# Nanobody mutations at the surface of a Luteimonas DUF2262 protein

The nanobody studied here covered a mixed surface on the DUF2262 domain-containing protein from Luteimonas. The site comprised a short acidic helical segment, strands bearing aromatic, histidine and charged side chains, and nearby loops, including the C-terminus. All structures and changes in binding were computed, and none was checked by experiment.

Target sequence: MSIFDIWKSKKPKPIDRVELDKLGSVVWSDDDESWQGLVDGISFFIGIDDSSDRPIQPLIDYTESALLNDWLRDAVNAAKDKYAADHPQFADELADLSIESVHVYLRKGSRHLNCHLGYGASDRFWALDFIDYRCTGMGFDT

Starting nanobody: QVQLVESGGGLVQAGGSLRLSCAASGSTLPPLREGWYRQAPGKQRELVAAILAGGRTKYADSVKGRFTLSRDNAKNTVYLQMNSLKPEDTAVYYCNVFIVRNYWGQGTQVTVSS

This is the structural model for those sequences.
């Protein structure tokens, strides 16, 4: 009885490095409370859930669908087109941007993805927000 | 433009309390992280408390149980309630909001006298 009680932590620490079957190696970041990886030049961050010391499968699957299949790229292009239709002055700079990083996390039972655009000449910090597969916002900061 | 307005610092005796506020404006996207860092003279800036995108809150070990981070969504304002203050809490406290990049307040001085 007492030997097992010497473990005072209520939660295990997040595992520093996890090997994911399709997404490769991911490394824990204390500052972001997420596991960071890289696929095809896109940085991704999978947020921790309180139930697990490693990335949970729903977020792994969601990240795979976003980065290894085409839905995110297609959704970003559609959102760019819609934004440019309403704000034609941004059309050229949006066409010059591509997905630089994604942050995925679970909130109130839904999968969320925040997408940062980069790799272009724009001085603006463009981002999109998704709940599951639906874009819920797009904008920029300077 | 994202703008951060900090308030609530000052001088307080050990054992006292202060409440810091950070009002944010100028962005329609939810932040991935928002909270407070602090920096004492000659030391590196350190995280004090943060709310993360999934709704989790994180506290430095040195402030757990004494400091409470909260958010008023209607005012787009983050609060840091600091109770049982100690001289080692003396620092400049900075509001931080990470949306697509980090935004920092100008800092507010908290001084805890022994």
């Amino acid at each position: 009885m007492s030997i097992f009680d010497i473990w005072k932590s209520k939660k295990p620490k997040p595992i520093d490095r996890v090997e994911l079957d399709k997404l490769g190696s991911v490394v824990w970041s204390d500052d972001d409370e997420s596991w960071q990886g890289l696929v095809d030049g896109i940085s991704f961050f999978i947020g921790i859930d309180d139930s697990s010391d490693r990335p949970i499968q729903p977020l792994i699957d969601y990240t795979e669908s976003a980065l290894l299949n085409d839905w995110l790229r297609d959704a970003v292009n559609a959102a760019k087109d819609k934004y440019a239709a309403d704000h034609p002055q941004f059309a050229d700079e949006l066409a010059d941007l591509s997905i630089e990083s994604v942050h995925v996390y679970l909130r109130k039972g839904s999968r969320h993805l925040n997408c940062h655009l980069g790799y272009g000449a724009s001085d603006r910090f463009w981002a999109l927000d998704f709940i599951d597969y639906r874009c819920t916002g797009m904008g920029f900061d300077t | 433009q994202v703008q951060l307005v900090e308030s609530g610092g000052g001088l307080v005796q050990a054992g006292g309390s202060l409440r810091l506020s950070c009002a944010a404006s100028g962005s329609t996207l939810p932040p991935l992280r928002e909270g407070w860092y602090r920096q004492a003279p000659g030391k590196q800036r350190e995280l004090v408390a943060a709310i993360l995108a999934g709704g989790r809150t994180k506290y430095a070990d040195s402030v757990k149980g004494r400091f409470t981070l909260s958010r008023d969504n209607a005012k787009n304002t983050v609060y840091l309630q600091m109770n049982s203050l100690k001289p080692e809490d003396t620092a400049v406290y900075y509001c931080n909001v990470f949306i697509v990049r980090n935004y920092w307040g100008q800092g507010t001085q908290v001084t805890v006298s022994s």

Residues are numbered sequentially along each chain, not by an antibody scheme. In the starting model, the binder's CDR1 lay against target H103, N114, A127, D129 and G139. CDR2 met target D30, E33, I48, D50 and Y105, while CDR3 reached target H116, F125, D141 and T142. Every mutation was in the binder, and each variant was made from, and compared with, the best design so far.

## 1. L52K

The CDR2 mutation L52K sharply reduced predicted binding. The original leucine packed against target E33, and the lysine variant could not be placed on the target with confidence. A positive charge might seem suited to this acidic segment, but binder R33, R56 and K58 already paired with acids in the area. Another flexible cation may have been poor compensation for the leucine's packing. The starting design was kept.

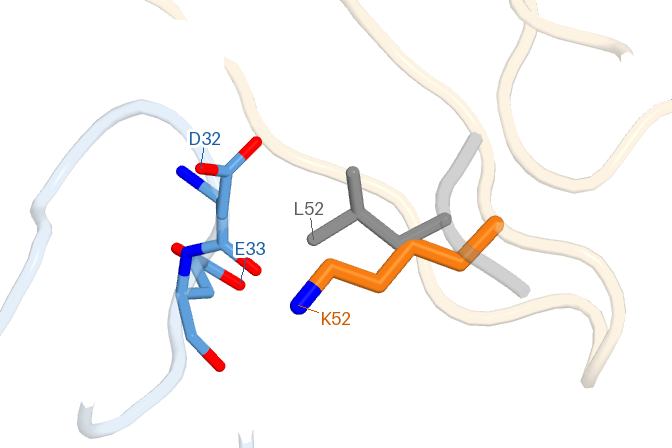
L52K laid onto the earlier design's pose near target D32 and E33, with the old side chain gray, the new one orange and target residues blue. The close-ups each come from a single predicted structure, whose polar contacts are dashed; some don't hold up in repeat predictions, and the text doesn't count them.

## 2. A53V

With A53V, also in CDR2, predicted affinity decreased. Alanine had rested against the ring of target Y105, whereas the valine variant gave no reliable model of the complex. Valine branches close to the backbone and may have been too bulky for that space. The mutation was dropped.

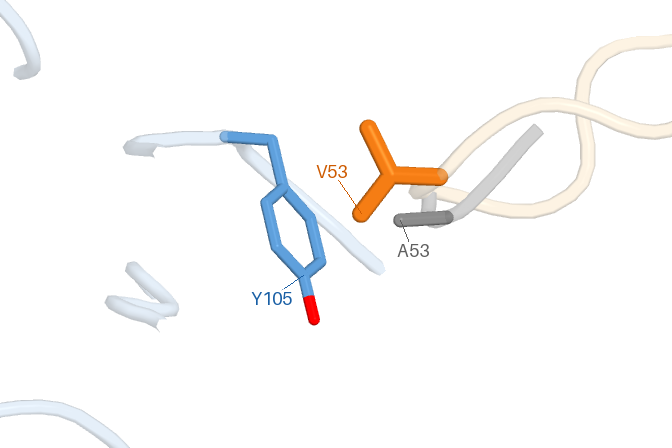
A53V beside target Y105.

## 3. L52Y

L52Y greatly improved predicted binding. Where leucine had packed only on target E33, tyrosine packed on both D32 and E33 and formed a hydrogen bond to the backbone of D31. A broad ring with a polar tip plausibly suited this segment, since it could cover side chains and engage the main chain without adding charge.

Neighboring binder residues also gained contacts. R33 hydrogen-bonded to the backbone of target D31, the T57 backbone bonded to target K11, and K58 formed a salt bridge with target D30. This variant became the best design so far.

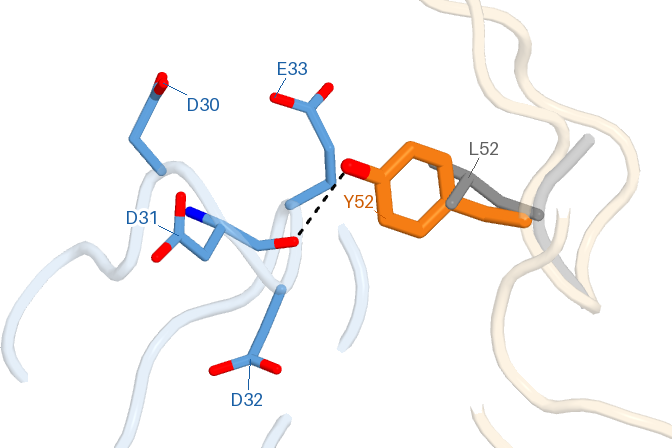
L52Y with target D30, D31, D32 and E33.

## 4. V100T

Predicted binding was essentially unchanged by V100T in CDR3. Valine packed against target H116 and F125, and threonine retained only the F125 contact. The two side chains have nearly the same shape, which may explain why exchanging a methyl group for a hydroxyl was tolerated. Valine was retained.

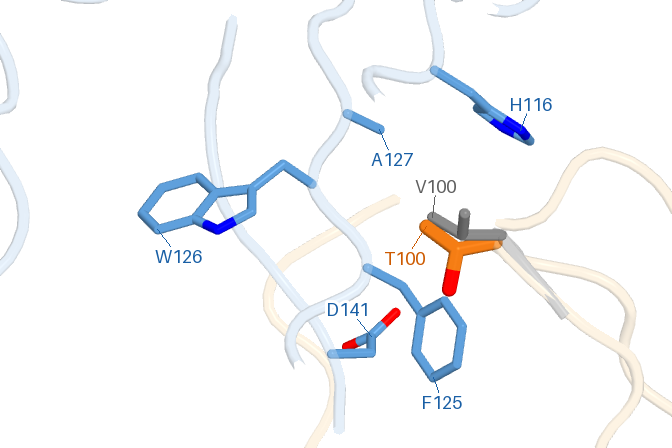
V100T near target H116, F125, A127 and D141.

## 5. Y52E

Y52E caused a large decrease in predicted affinity. The tyrosine had bonded to the backbone of target D31 and packed on D32 and E33, but no dependable pose emerged with glutamate. The mutation removed the ring and placed a negative charge beside a run of acidic residues, so both lost packing and repulsion were likely causes. Tyrosine stayed.

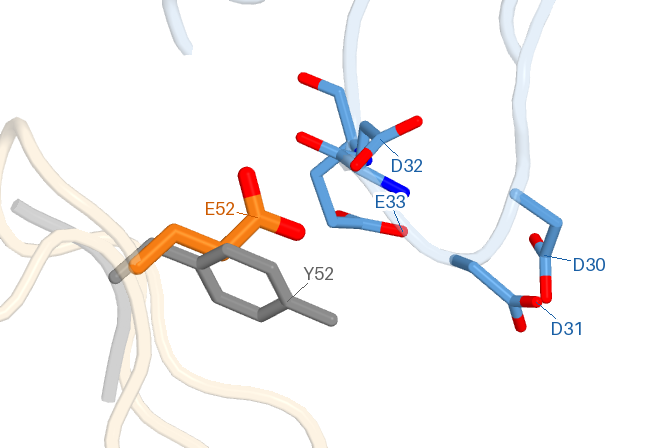
Y52E laid onto the earlier design's pose beside target D30, D31, D32 and E33.

## 6. Y52G+G54F+G55I+F98I

The combination Y52G+G54F+G55I+F98I was expected to hurt binding severely. Before mutation, binder G54 lightly touched target Y105, L106 and R107, G55 grazed R107, and F98 in CDR3 made marginal contact with target H103 and H116. The variant had no confident placement.

It lacked the tyrosine's contacts with the acidic segment and carried bulky groups in place of two glycines, which can adopt backbone angles that other residues disfavor. Either change could have disrupted CDR2, but the effects were not separable and none of the mutations was kept.

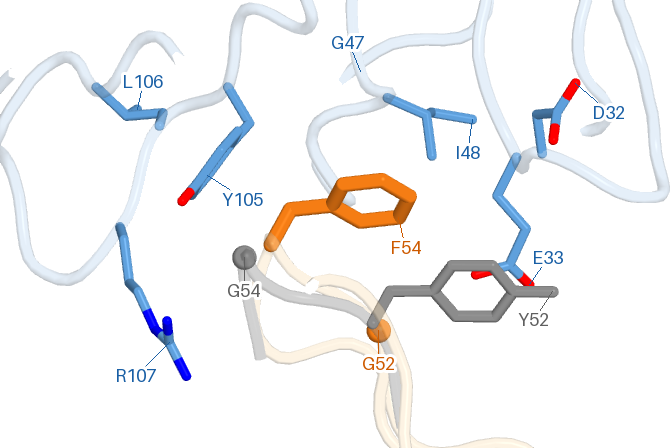
G54F and Y52G with target D32, E33, I48, Y105, L106 and R107.

## 7. Y52L+I99A+V100T+R101G

Predicted binding fell steeply with Y52L+I99A+V100T+R101G. In CDR3, I99 had made a backbone hydrogen bond to target H116 and packed on D141, V100 had packed on target H116 and F125, and R101 had also lain against F125. The mutated nanobody could not be positioned reliably.

Restoring leucine at position 52 undid the mutation from variant 3 and probably contributed, whereas V100T alone had been neutral. Shortening residues 99 and 101 may have removed useful packing, although neither change was tested alone. The L52Y design remained the best so far.

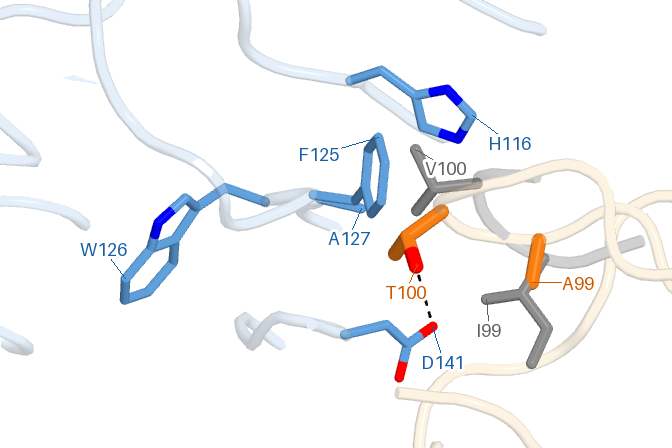
V100T and I99A near target H116, F125, A127 and D141.

## 8. P30S+A53G+G54S+F98Y

Predicted affinity increased with P30S+A53G+G54S+F98Y. In CDR1, proline had simply packed against target D129. Serine hydrogen-bonded to D129 through its side chain and to both N114 and D129 through its backbone. Unlike proline, serine has a backbone NH and a hydroxyl to offer an acidic partner.

In CDR2, G53 exchanged the alanine's packing on target Y105 for a backbone hydrogen bond to R107, while S54 took up packing on Y105. Binder Y98 remained peripheral, brushing target D32, H103 and H116, and binder V100 added packing on target A127 and D141. The gain could not be assigned to any one mutation, and all four were carried forward.

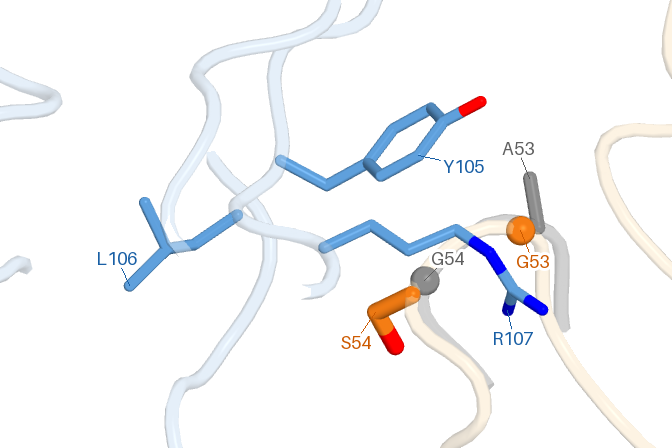
G54S and A53G beside target Y105, L106 and R107.

## 9. S54L

S54L reduced predicted binding by a wide margin. Serine had packed on target Y105, but leucine lost that contact and only skimmed R107. CDR3 was affected too: binder V100 no longer packed on target D141, and binder R101 lost its hydrogen bond to the backbone of target T142. These distant losses suggested that the larger side chain fitted poorly and shifted the nanobody. Serine was kept.

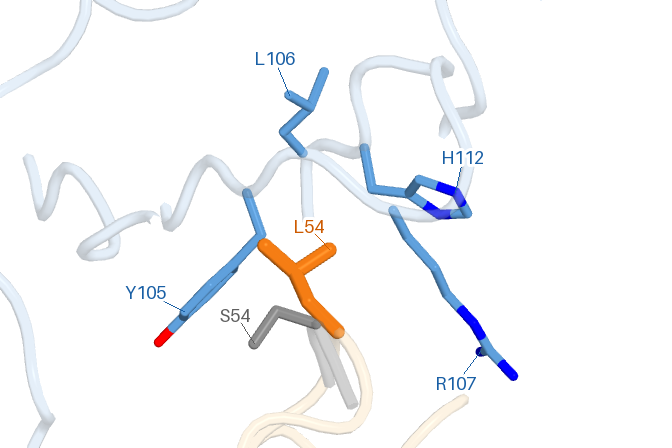
S54L with target Y105, L106, R107 and H112.

## 10. L32W+R33N+I99H+V100N

For L32W+R33N+I99H+V100N, predicted affinity dropped markedly. In CDR1, L32 had packed on target H103 and N114, and R33 had bonded to the backbone of target D31. In CDR3, I99 made only light contact, while V100 packed on target H116, F125, A127 and D141.

No trustworthy pose was obtained. Tryptophan may have crowded the leucine's site, and asparagine may have been too short at position 33 or too polar at 100, but these possibilities could not be distinguished. The set was discarded.

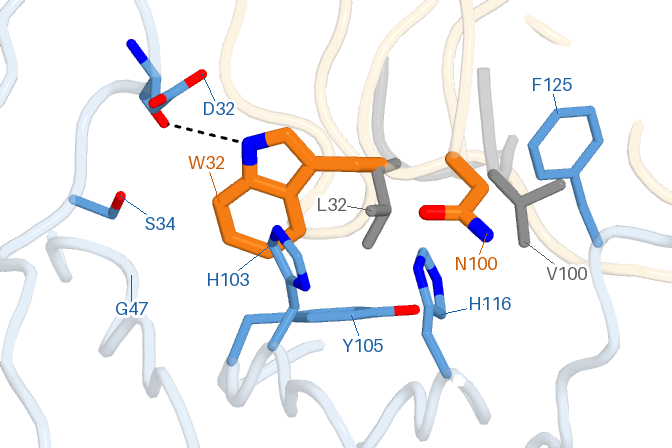
L32W and V100N near target D32, H103, Y105, H116 and F125.

## 11. G55F

G55F left predicted binding about the same. Glycine had scarcely reached target R107, whereas phenylalanine packed along R107 and K108, whose long side chains can accommodate an aromatic ring. Binder L29 and Y98 gained packing on target G137 and H116, respectively, and the binder's V2 backbone bonded to target D141.

However, binder S30 lost its side-chain hydrogen bond to target D129, and binder V100 lost contact with target A127. The gains and losses may have canceled, and glycine was retained.

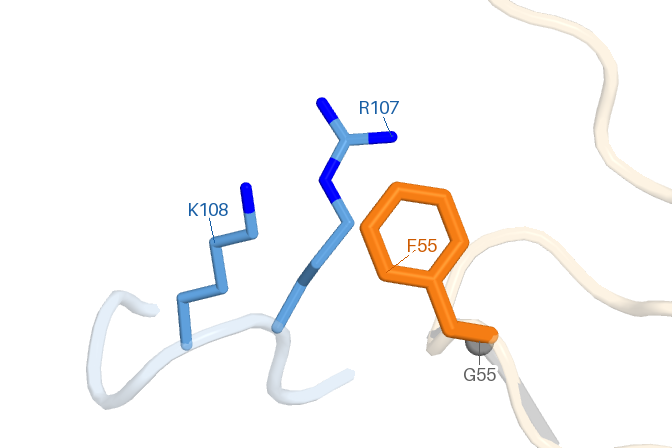
G55F beside target R107 and K108.

## 12. Y52K

Predicted binding was strongly reduced by Y52K. Lysine formed a hydrogen bond to the backbone of target D32, but it neither reproduced the tyrosine's packing nor made a salt bridge. Binder R33 also lost its bond to target D31, and binder K58 lost its salt bridges with target D30 and E33. Together with variant 1, this suggested that the site rewarded packing more than complementary charge. Y52 was kept.

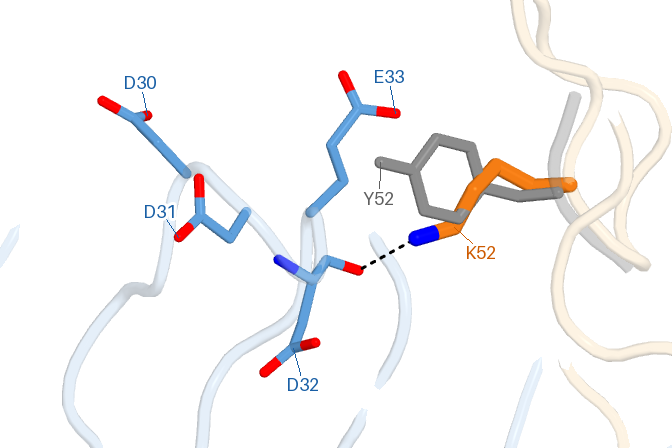
Y52K with target D30, D31, D32 and E33.

## 13. Y103H

Y103H, at the end of CDR3, was expected to help binding. Histidine packed on target D141 and hydrogen-bonded to it just as tyrosine had, so its own contacts did not explain the gain.

The differences lay elsewhere. The backbones of binder V100 and R101 formed hydrogen bonds to target D141, and binder L29 gained packing on target F140, although V100 lost contact with target A127. The smaller ring may have let CDR3 settle closer to the target's C-terminus. This variant became the best design so far.

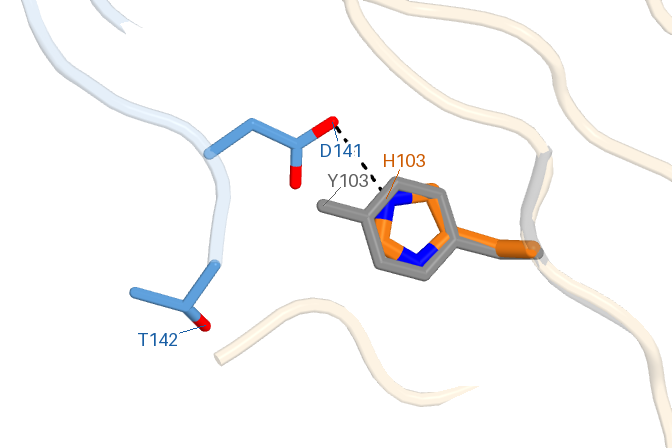
Y103H beside target D141 and T142.

## 14. L32F+S54N+R56D+R101V

L32F+S54N+R56D+R101V produced a large loss of predicted affinity. In CDR2, R56 had packed on target I48 and formed salt bridges with E33 and D50, despite lying near the positive K11. Aspartate lost those contacts and put a negative charge near the same acids.

Binder F32 kept target H103 but exchanged N114 for D32, and N54 kept target Y105 while adding a hydrogen bond to the I48 backbone. V101 retained packing on target F125 and its backbone bond to D141, but no longer reached T142. Binder S30 also lost its bond to target N114, and K58 its salt bridge with target E33. The charge reversal was a plausible cause but was not isolated, and the variant was set aside.

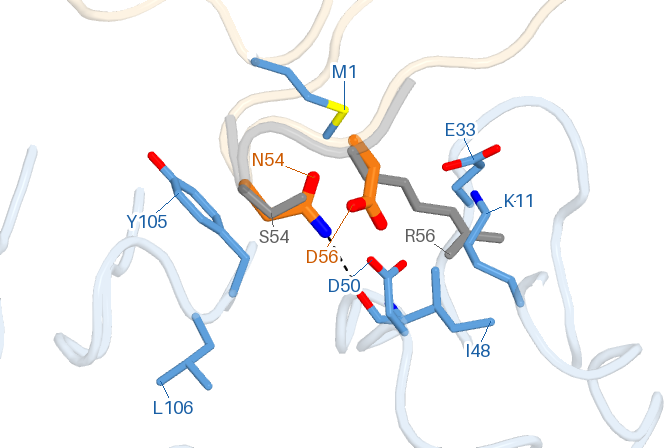
R56D and S54N near target K11, E33, I48, D50 and Y105.

## 15. L32H

Predicted affinity decreased with L32H in CDR1. Histidine preserved the leucine's packing on target H103 and N114, added packing on H116, and hydrogen-bonded to N114 and H116. However, backbone hydrogen bonds disappeared between binder S30 and target N114, and between binder V100 and R101 and target D141. The new local contacts apparently came at the expense of the fit of both loops, and leucine stayed.

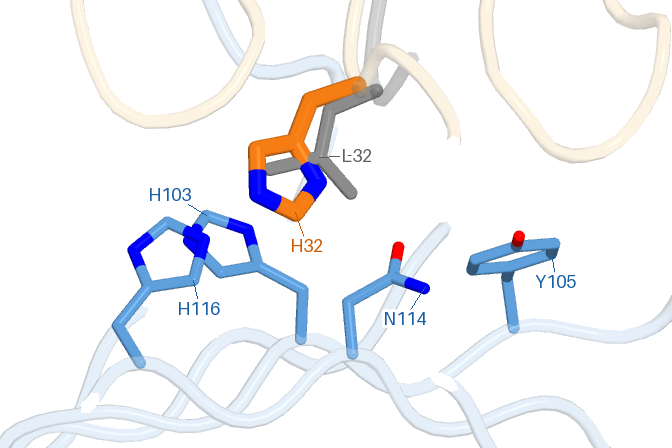
L32H with target H103, Y105, N114 and H116.

## 16. V100K

V100K reduced predicted binding. Lysine still packed on target H116 and F125, and it reached a salt bridge with target E100 and a hydrogen bond to the L117 backbone. It lacked the valine's packing and backbone bond with target D141, however. Binder R101 lost its backbone bond to D141 as well, and binder L29 lost contact with target F140. The long side chain may have drawn CDR3 away from the C-terminus, so the mutation was not adopted.

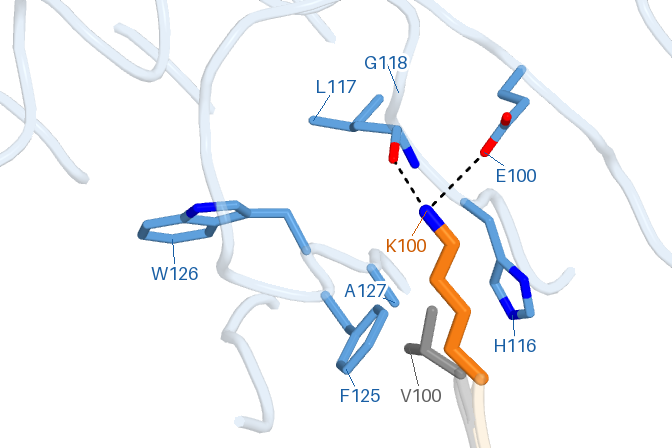
V100K near target E100, H116, L117 and F125.

## Final design and target preferences

The best design overall was variant 13, carrying P30S+L52Y+A53G+G54S+F98Y+Y103H. Its predicted binding was greatly improved over the starting nanobody, and its interface was modeled with confidence.

Final sequence: QVQLVESGGGLVQAGGSLRLSCAASGSTLSPLREGWYRQAPGKQRELVAAIYGSGRTKYADSVKGRFTLSRDNAKNTVYLQMNSLKPEDTAVYYCNVYIVRNHWGQGTQVTVSS

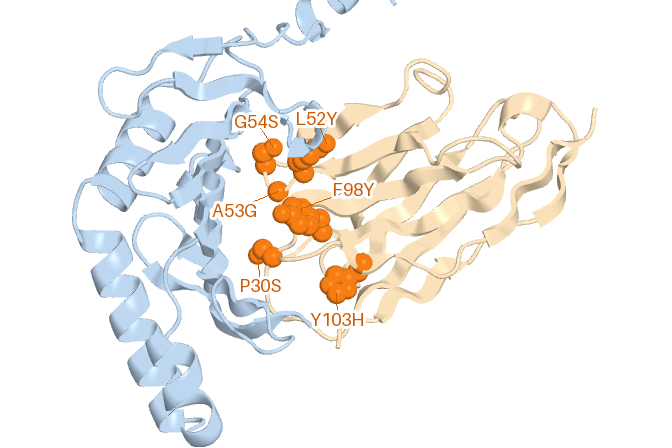
The final complex, with the target pale blue, the binder pale orange and side chains that differ from the start shown as orange spheres.

At the target's acidic segment, D30 to E33, the predictions favored tyrosine at binder position 52, supported by R56 and K58 as salt-bridge partners. They disfavored either charge at 52, and an acid at 56 was suspect. Beside target Y105 and R107, they favored small residues, G53 and S54, over valine at 53 or leucine at 54. Position 55 tolerated phenylalanine without benefit.

Across the strands, the favored design used hydrophobic L29 against target A127 and M138 to F140, and compact L32 against target H103 and N114. Binder S30 supplied hydrogen bonds to target N114 and D129, although it was never tested alone. Near target F125, D141 and T142, the predictions favored a small branched residue at binder position 100 and histidine at 103, with R101 packed alongside. They argued against histidine at 32 and lysine at 100, both of which gained side-chain contacts while giving up CDR3 backbone hydrogen bonds to target D141.